User: The target is a DUF4907 domain-containing protein from Chitinophaga, possibly just one domain of it, and the design is an 83-residue minibinder.

Target sequence: MTKRKLIWTVPLTLLLLPAAYRYHRHASPDADMVQLTVVPFETGGGWGYQVMVDHRSFICQDVIPGIAGNRPFRTKTDAQRVGQAVVEKLMAHQRPTITLTELMKMQVAGVQ

Starting design: MPYRLPRRGILFLDLRDPADRAFLAALVARARAAGRRLEVWPLGDSPHPDRVVVVYDDPDLAREVARFERDGRPSPRFPVRPR

Folding the sequences together gives this model.
């Protein structure tokens, strides 16, 4: 849908970006900062975590990464800790993957 | 437990949003033309990831990212379901 937006500063012809309604971003009041939040949730008889970016779910991990069986975390604390490790990697501009070795070092239940 | 991260050097995009897809394509083209580093990280196990993190170190890209964020790019209105 072609919606007019007052950002026609692009010299390229025919930009059909549907920006007809610019509503407030879900940005924090500090536009120079992104807010990251770890939110554990119950799933499959156990726990998962979400990482929220300015109130939007960006990562949703409902199983323990890197192990067979597609099993959720056994405890809320384990899900929270792994989600925090993911956020800490993002804070460091590092790829937010969690290895089996890291899960074992965090003593996540059910990883052995 | 909220963490605060400066937007400089990192950008979070949802590729289900056509504005985010278009902006990513423009950033990639600009970085390639300038010979600058830009990394795109999918944030899921899906073979078709729709959420990505973009990491860059070019000040010119930082200005374009700041302008994109400031001009009110749309955000998803629906929660992302657990996978």
């Amino acid at each position: 849908m072609t919606k007019r937006k007052l950002i026609w500063t692009v010299p390229l012809t025919l930009l059909l970006l549907p920006a007809a309604y610019r509503y407030h971003r879900h940005a924090s009041p500090d536009a120079d900062m992104v807010q990251l939040t770890v939110v554990p949730f119950e799933t499959g008889g156990g726990w998962g975590y979400q990482v929220m970016v300015d109130h939007r779910s960006f990562i949703c991990q409902d199983v323990i990464p890197g192990i067979a069986g597609n099993r959720p975390f056994r405890t809320k604390t384990d899900a929270q800790r792994v989600g925090q490790a993911v956020v800490e990697k993002l804070m460091a501009h590092q790829r937010p993957t969690i290895t089996l070795t890291e899960l074992m070092k965090m003593q996540v239940a059910g990883v052995q | 437990m909220p963490y605060r991260l400066p937007r400089r050097g990192i950008l979070f995009l949802d590729l289900r949003d056509p504005a985010d897809r278009a902006f990513l394509a423009a950033l990639v083209a600009r970085a390639r033309a300038a010979g600058r580093r830009l990394e795109v990280w999918p944030l899921g196990d899906s073979p078709h990831p729709d959420r990505v993190v973009v990491v860059y170190d070019d000040p010119d890209l930082a200005r374009e990212v700041a302008r994109f964020e400031r001009d009110g790019r749309p955000s998803p209105r629906f929660p992302v379901r657990p996978r």

How does the design sit?

Model: Every structure and outcome here is a prediction, and none rests on a binding measurement. The binder's first strand pairs with a target strand, its Tyr3 and Leu5 making backbone hydrogen bonds to Leu36 and Val34. Binder Arg7 forms a salt bridge with target Asp54. Binder Phe12 meets a hydrophobic patch, while its Trp41 lies along the target's loop from His93 to Pro96.

User: Binder Phe12, in the second strand, rests against the target's Val34, Leu36, Val53, Phe58 and Leu90. What does p.Phe12Thr do?

Model: It scores far below the starting design, and no reliable binding mode emerges. Small, polar threonine probably cannot fill the hydrophobic space that the ring occupies.

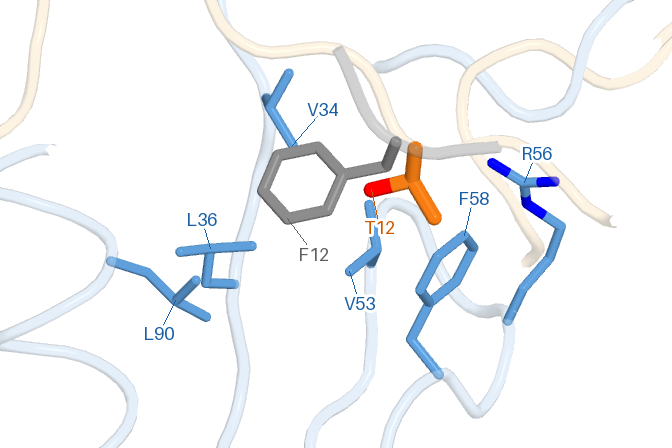
p.Phe12Thr overlaid on the earlier pose near target Val34, Leu36, Phe58 and Leu90, with the old side chain gray, the new one orange and target residues blue. Only one of the repeated predictions is pictured each time, with dashes for its possible hydrogen bonds; the text goes by what most predictions agree on, which may be fewer bonds.

User: What about p.Val80Pro, at a binder loop position with no consistent target contact?

Model: This variant is superior by the score and becomes the baseline. Pro80 only grazes target Gln50, the binder repositions, and its Phe12 loses contact with target Leu36. The contacts do not explain the gain, though proline may stiffen the loop.

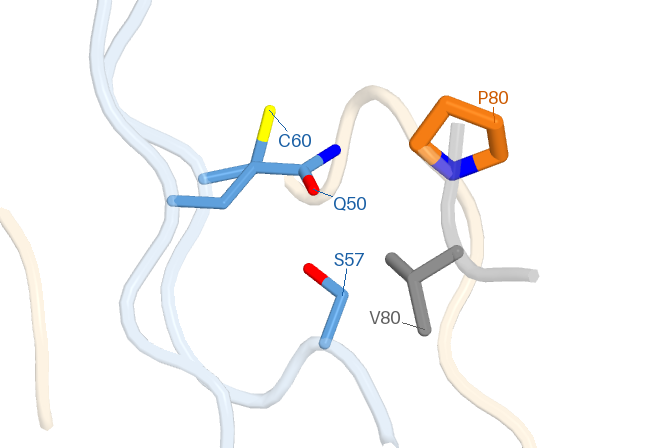
p.Val80Pro with target Gln50, Ser57 and Cys60.

User: Binder Phe12 now touches target Val53, Phe58 and Leu90. How does p.Phe12Tyr fare?

Model: It is expected to reduce affinity sharply. In a shifted pose, Tyr12 meets target Phe58 and Ile59 and hydrogen-bonds to the Cys60 backbone, while binder Arg7 loses its hold on target Met33 and Val34. The added hydroxyl seems to suit the original patch poorly.

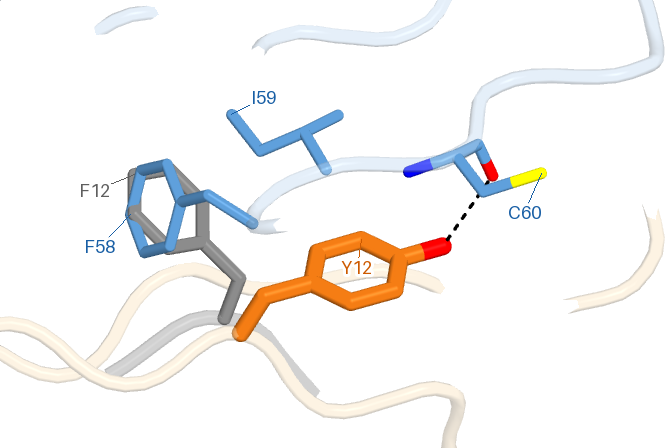
p.Phe12Tyr with target Phe58, Ile59 and Cys60, the old binder overlaid on the new pose.

User: Consider p.Arg7Tyr + p.Arg51Phe + p.Val53Met. Binder Arg7 pairs with target Asp54 and hydrogen-bonds to the backbone from Ala31 to Met33. In the binder's fourth strand, Arg51 packs against and hydrogen-bonds to target Phe58, and Val53 touches target Leu90.

Model: The combination is far inferior by the score and yields no dependable pose. Losing the arginines' polar contacts is a plausible cause, but the mutations cannot be judged separately.

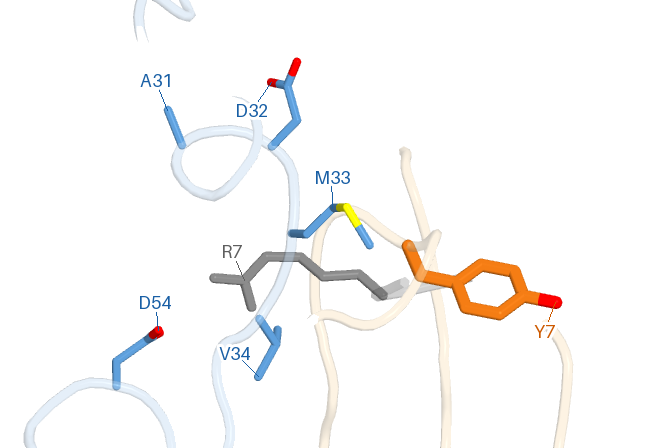
p.Arg7Tyr with target Ala31, Asp32, Met33, Val34 and Asp54.

User: Trp41, in the binder's third strand, covers target His93, Gln94, Arg95 and Pro96. What happens with p.Trp41Tyr?

Model: The variant falls far below the baseline in score. Tyr41 retains only target Arg95, and the pose moves, bringing binder Tyr3 against target Gln84. A single ring probably covers this loop less well than tryptophan's broad face.

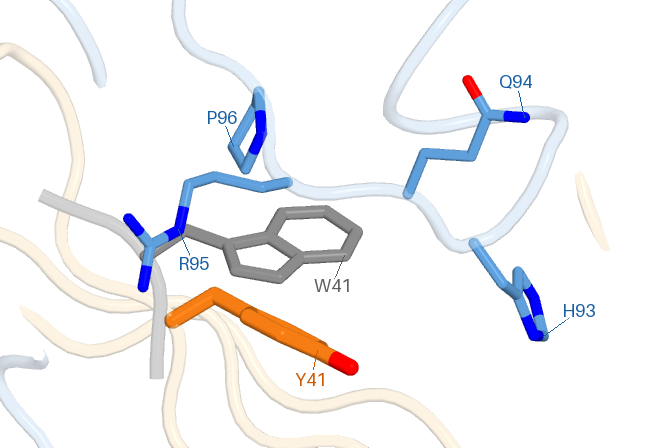
p.Trp41Tyr with target His93, Gln94, Arg95 and Pro96.

User: And p.Leu5Val? Binder Leu5 pairs with the backbone of target Val34 and nestles among Val34, Leu36 and Met91.

Model: A large reduction in affinity is expected, and the complex cannot be modelled with confidence. Valine suits strands, but it may be too short to reach across to Met91 on the target's helix.

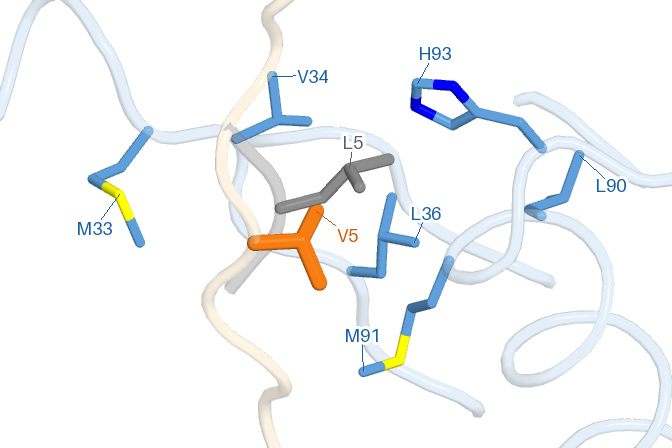
p.Leu5Val with target Val34, Leu36, Leu90 and Met91.

User: What of p.Met1Gln + p.Ala34Arg + p.Gly44Pro? Binder Ala34 is in a helix, Met1 and Gly44 are in loops, and none steadily touches the target.

Model: Together they score above the baseline, and all three are carried forward. Binder Gln1 and Arg34 still make no lasting contact, while Pro44 brushes target Gln61 and Thr97. A firmer loop or a more polar surface could help, but no single mutation can take the credit.

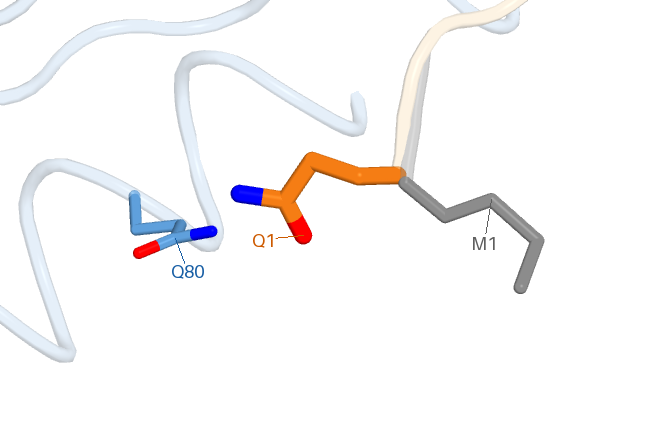
p.Met1Gln with target Gln80.

User: On this baseline, binder Trp41 still spans target His93 to Pro96. How does p.Trp41Tyr do here?

Model: It is again much inferior by the score. Tyr41 keeps target Gln94, Arg95 and Pro96 but loses His93, and binder Phe12 leaves target Val34. Keeping more of the loop does not rescue tyrosine, which suggests that the larger ring system matters.

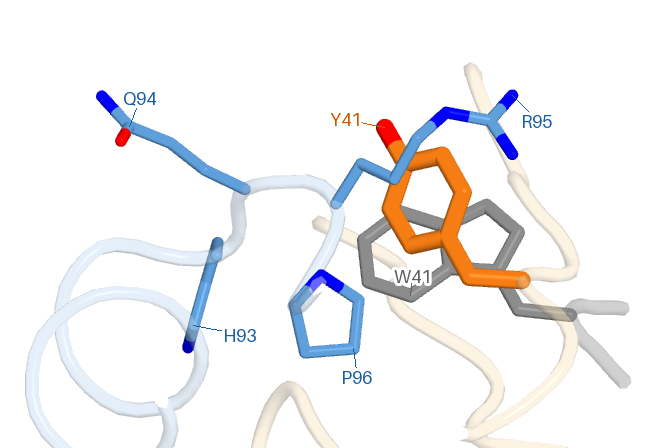
p.Trp41Tyr with target His93, Gln94, Arg95 and Pro96.

User: Binder Phe78 sits in a loop against target Arg56 and Phe58. What follows from p.Phe78Val?

Model: The score is about level, so the baseline stays. Val78 has no persistent contact with the target, which suggests that the ring's contacts contribute little.

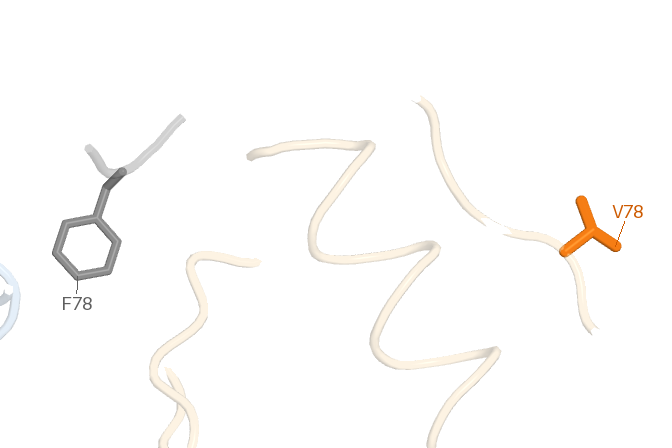
p.Phe78Val, the old binder overlaid on the new pose, with no target residue near enough to draw.

User: How about p.Val52Leu, where the binder's fourth strand only skims target Phe58?

Model: This scores well below the baseline, a large drop. Leu52 still just skims Phe58, and binder Pro47 loses target Cys60. That hardly explains so much; leucine may disturb the binder's own packing.

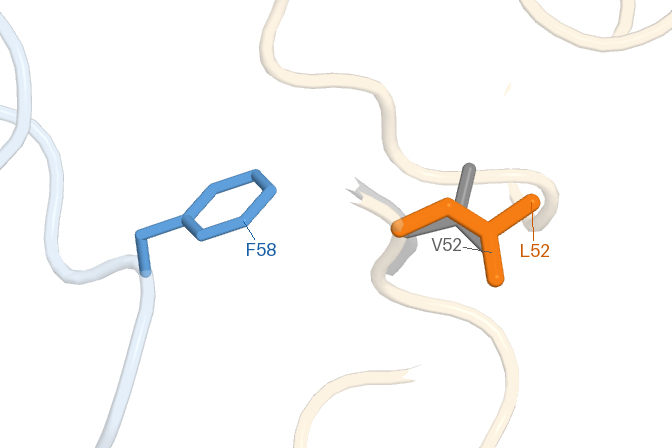
p.Val52Leu with target Phe58.

User: Binder Phe12 currently contacts target Val34, Val53, Phe58 and Leu90. What does p.Phe12Ile give?

Model: It is expected to reduce affinity greatly, with no trustworthy pose. Hydrophobicity alone appears insufficient, since branched isoleucine lacks the reach and flat shape of the ring.

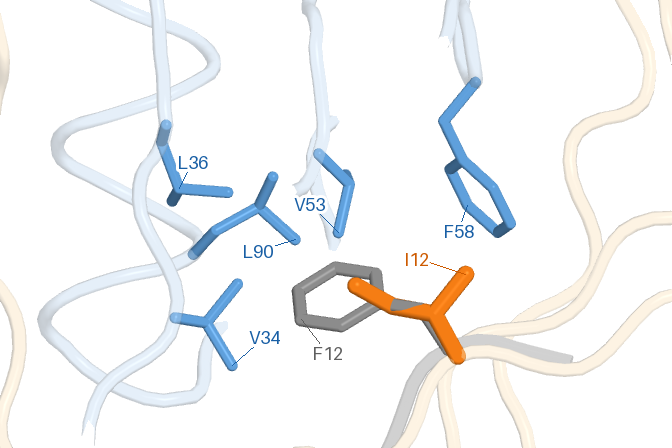
p.Phe12Ile overlaid on the earlier pose, with target Val34, Leu36, Val53, Phe58 and Leu90.

User: Pro6, in the binder's first strand, leans on target Met33. What about p.Pro6Trp?

Model: By the score it is far inferior, and its placement on the target is uncertain. Proline may hold the backbone between binder Leu5 and Arg7 in a useful shape, or tryptophan may simply be too bulky.

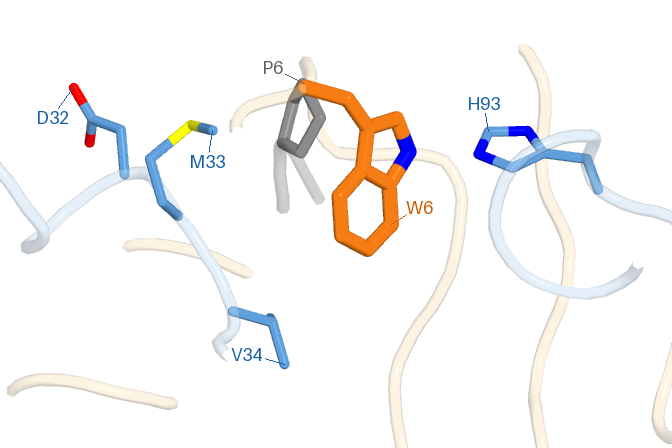
p.Pro6Trp overlaid on the earlier pose, with target Asp32, Met33, Val34 and His93.

User: Val55, in the binder's fourth strand, touches target His93. How does p.Val55Tyr compare?

Model: It is expected to enhance affinity and becomes the baseline. Tyr55 packs against target His93 and Gln94 and hydrogen-bonds to the Gln94 backbone. As the pose adjusts, binder Pro44 gains target Ile59 and Val86, binder Phe12 trades Val34 for Leu36, and binder Ile10 and Trp41 release His93. Tyrosine's reach and hydroxyl probably suit this polar loop.

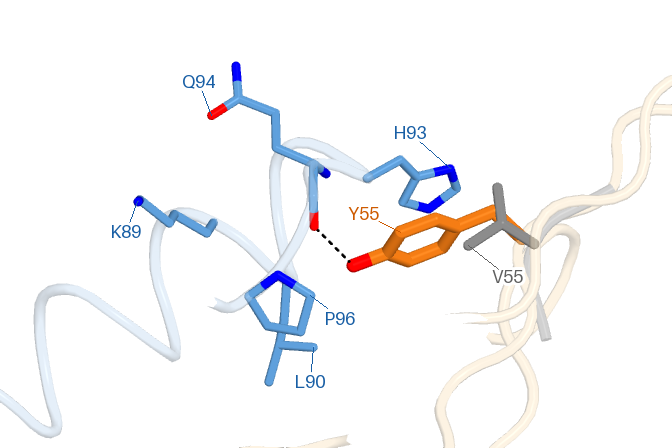
p.Val55Tyr with target Lys89, Leu90, His93, Gln94 and Pro96.

User: Binder Tyr3 pairs with the backbone of target Leu36 and lies against Gln84, Val87 and Met91. What is the effect of p.Tyr3Phe?

Model: Predicted affinity is essentially unchanged, and the baseline keeps tyrosine. Phe3 makes the same contacts, so the hydroxyl looks dispensable.

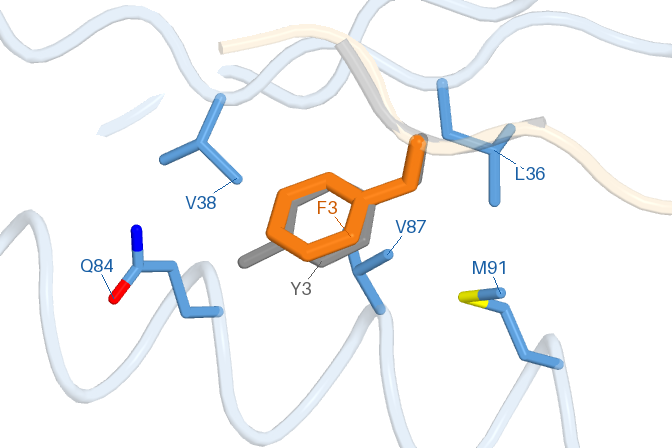
p.Tyr3Phe with target Leu36, Gln84, Val87 and Met91.

User: And p.Arg8Glu, in a binder loop that has no regular contact at this position?

Model: It scores on a par with the baseline and is not retained. Glu8 lightly touches target His93, and binder Phe78 gains target Phe58. Charge here seems to matter little.

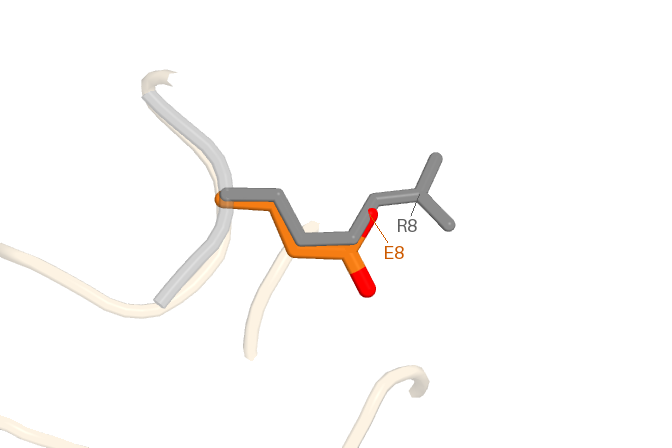
p.Arg8Glu, with no target residue near enough to draw.

User: Leu43, in a binder loop, rests on target Phe58 and Ile59. What does p.Leu43Phe change?

Model: The score barely moves, so leucine stays. Phe43 adds target Pro96, and binder Asp45 reaches target Gln61 and Pro65. However, binder Pro44 loses target Ile59 and Val86, and binder Phe12 loses Leu36. The gains and losses may cancel.

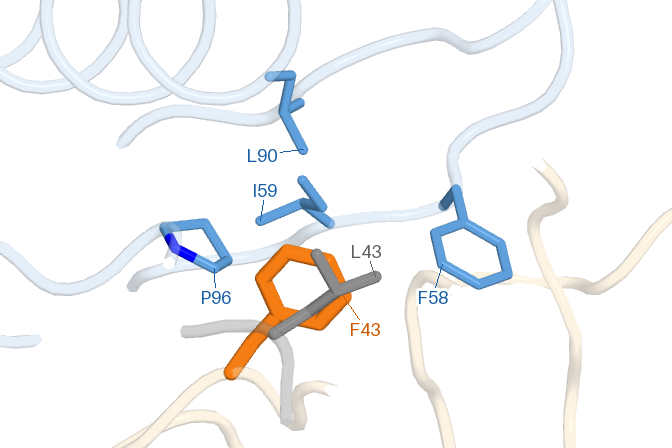
p.Leu43Phe with target Phe58, Ile59, Leu90 and Pro96.

User: Binder Leu5 still pairs with target Val34 and packs among Val34, Leu36 and Met91. How does p.Leu5Tyr fare?

Model: It scores far below the baseline. Tyr5 preserves the backbone bond and touches target Val34 and Met91, but loses Leu36. Taken with the valine result, this suggests a space that fits leucine's size and shape closely.

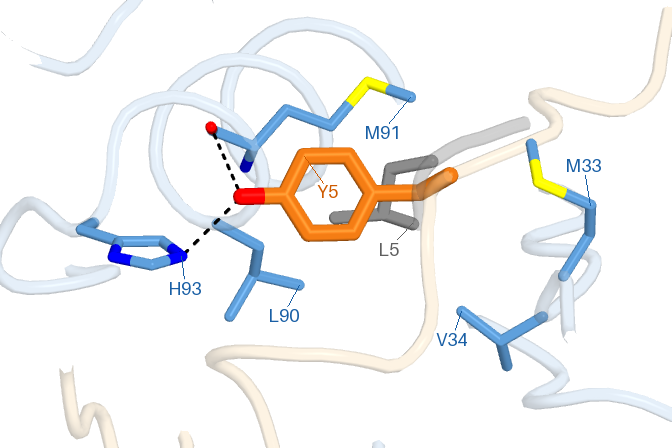
p.Leu5Tyr with target Met33, Val34, Leu90 and Met91, the old binder overlaid on the new pose.

User: Binder Phe12 now sits against target Leu36, Val53, Phe58 and Leu90. What does p.Phe12Tyr do in this setting?

Model: Once more, it is expected to reduce affinity substantially. Tyr12 keeps only target Phe58. The pose shifts, binder Leu5 stops packing against target Val34, and binder Arg7 loses hydrogen bonds to target Ala31 and Met33. The patch again appears unable to accommodate a hydroxyl.

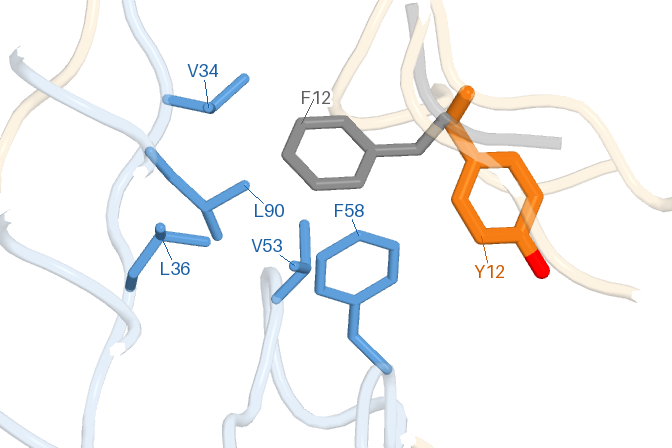
p.Phe12Tyr with target Val34, Leu36, Val53, Phe58 and Leu90.

User: Which design is best overall?

Model: It is the one carrying p.Met1Gln + p.Ala34Arg + p.Gly44Pro + p.Val55Tyr + p.Val80Pro. It scores far above the start, and its interface is predicted with confidence.

Final design: QPYRLPRRGILFLDLRDPADRAFLAALVARARARGRRLEVWPLPDSPHPDRVVVYYDDPDLAREVARFERDGRPSPRFPPRPR

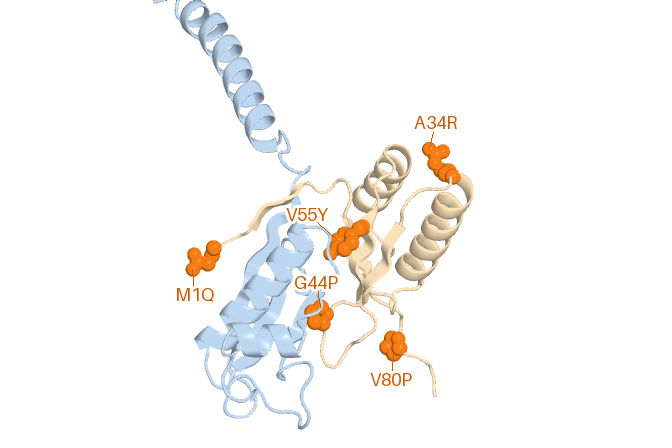
The final complex, with the target pale blue, the binder pale orange and side chains that differ from the start as orange spheres.

User: What does this target want from a binder?

Model: The predictions favor a strand paired with target Val34 and Leu36, carrying an aromatic ring at binder position 3, leucine at 5 and proline at 6. Binder Arg7 follows, bonding to the target's backbone and Asp54, though it is never changed alone. The hydrophobic patch around target Phe58 and Leu90 prefers phenylalanine at binder position 12, with leucine or phenylalanine at 43 nearby. The target's loop from His93 to Pro96 favors tryptophan at binder position 41 and a hydrogen-bonding tyrosine at 55. Proline is favored at binder position 80, and at 44 as part of a combination.

Binder positions 8 and 78 tolerate the changes tried. The predictions argue against threonine, isoleucine or tyrosine at 12, valine or tyrosine at 5, tryptophan at 6, tyrosine at 41, leucine at 52, and the combination p.Arg7Tyr + p.Arg51Phe + p.Val53Met.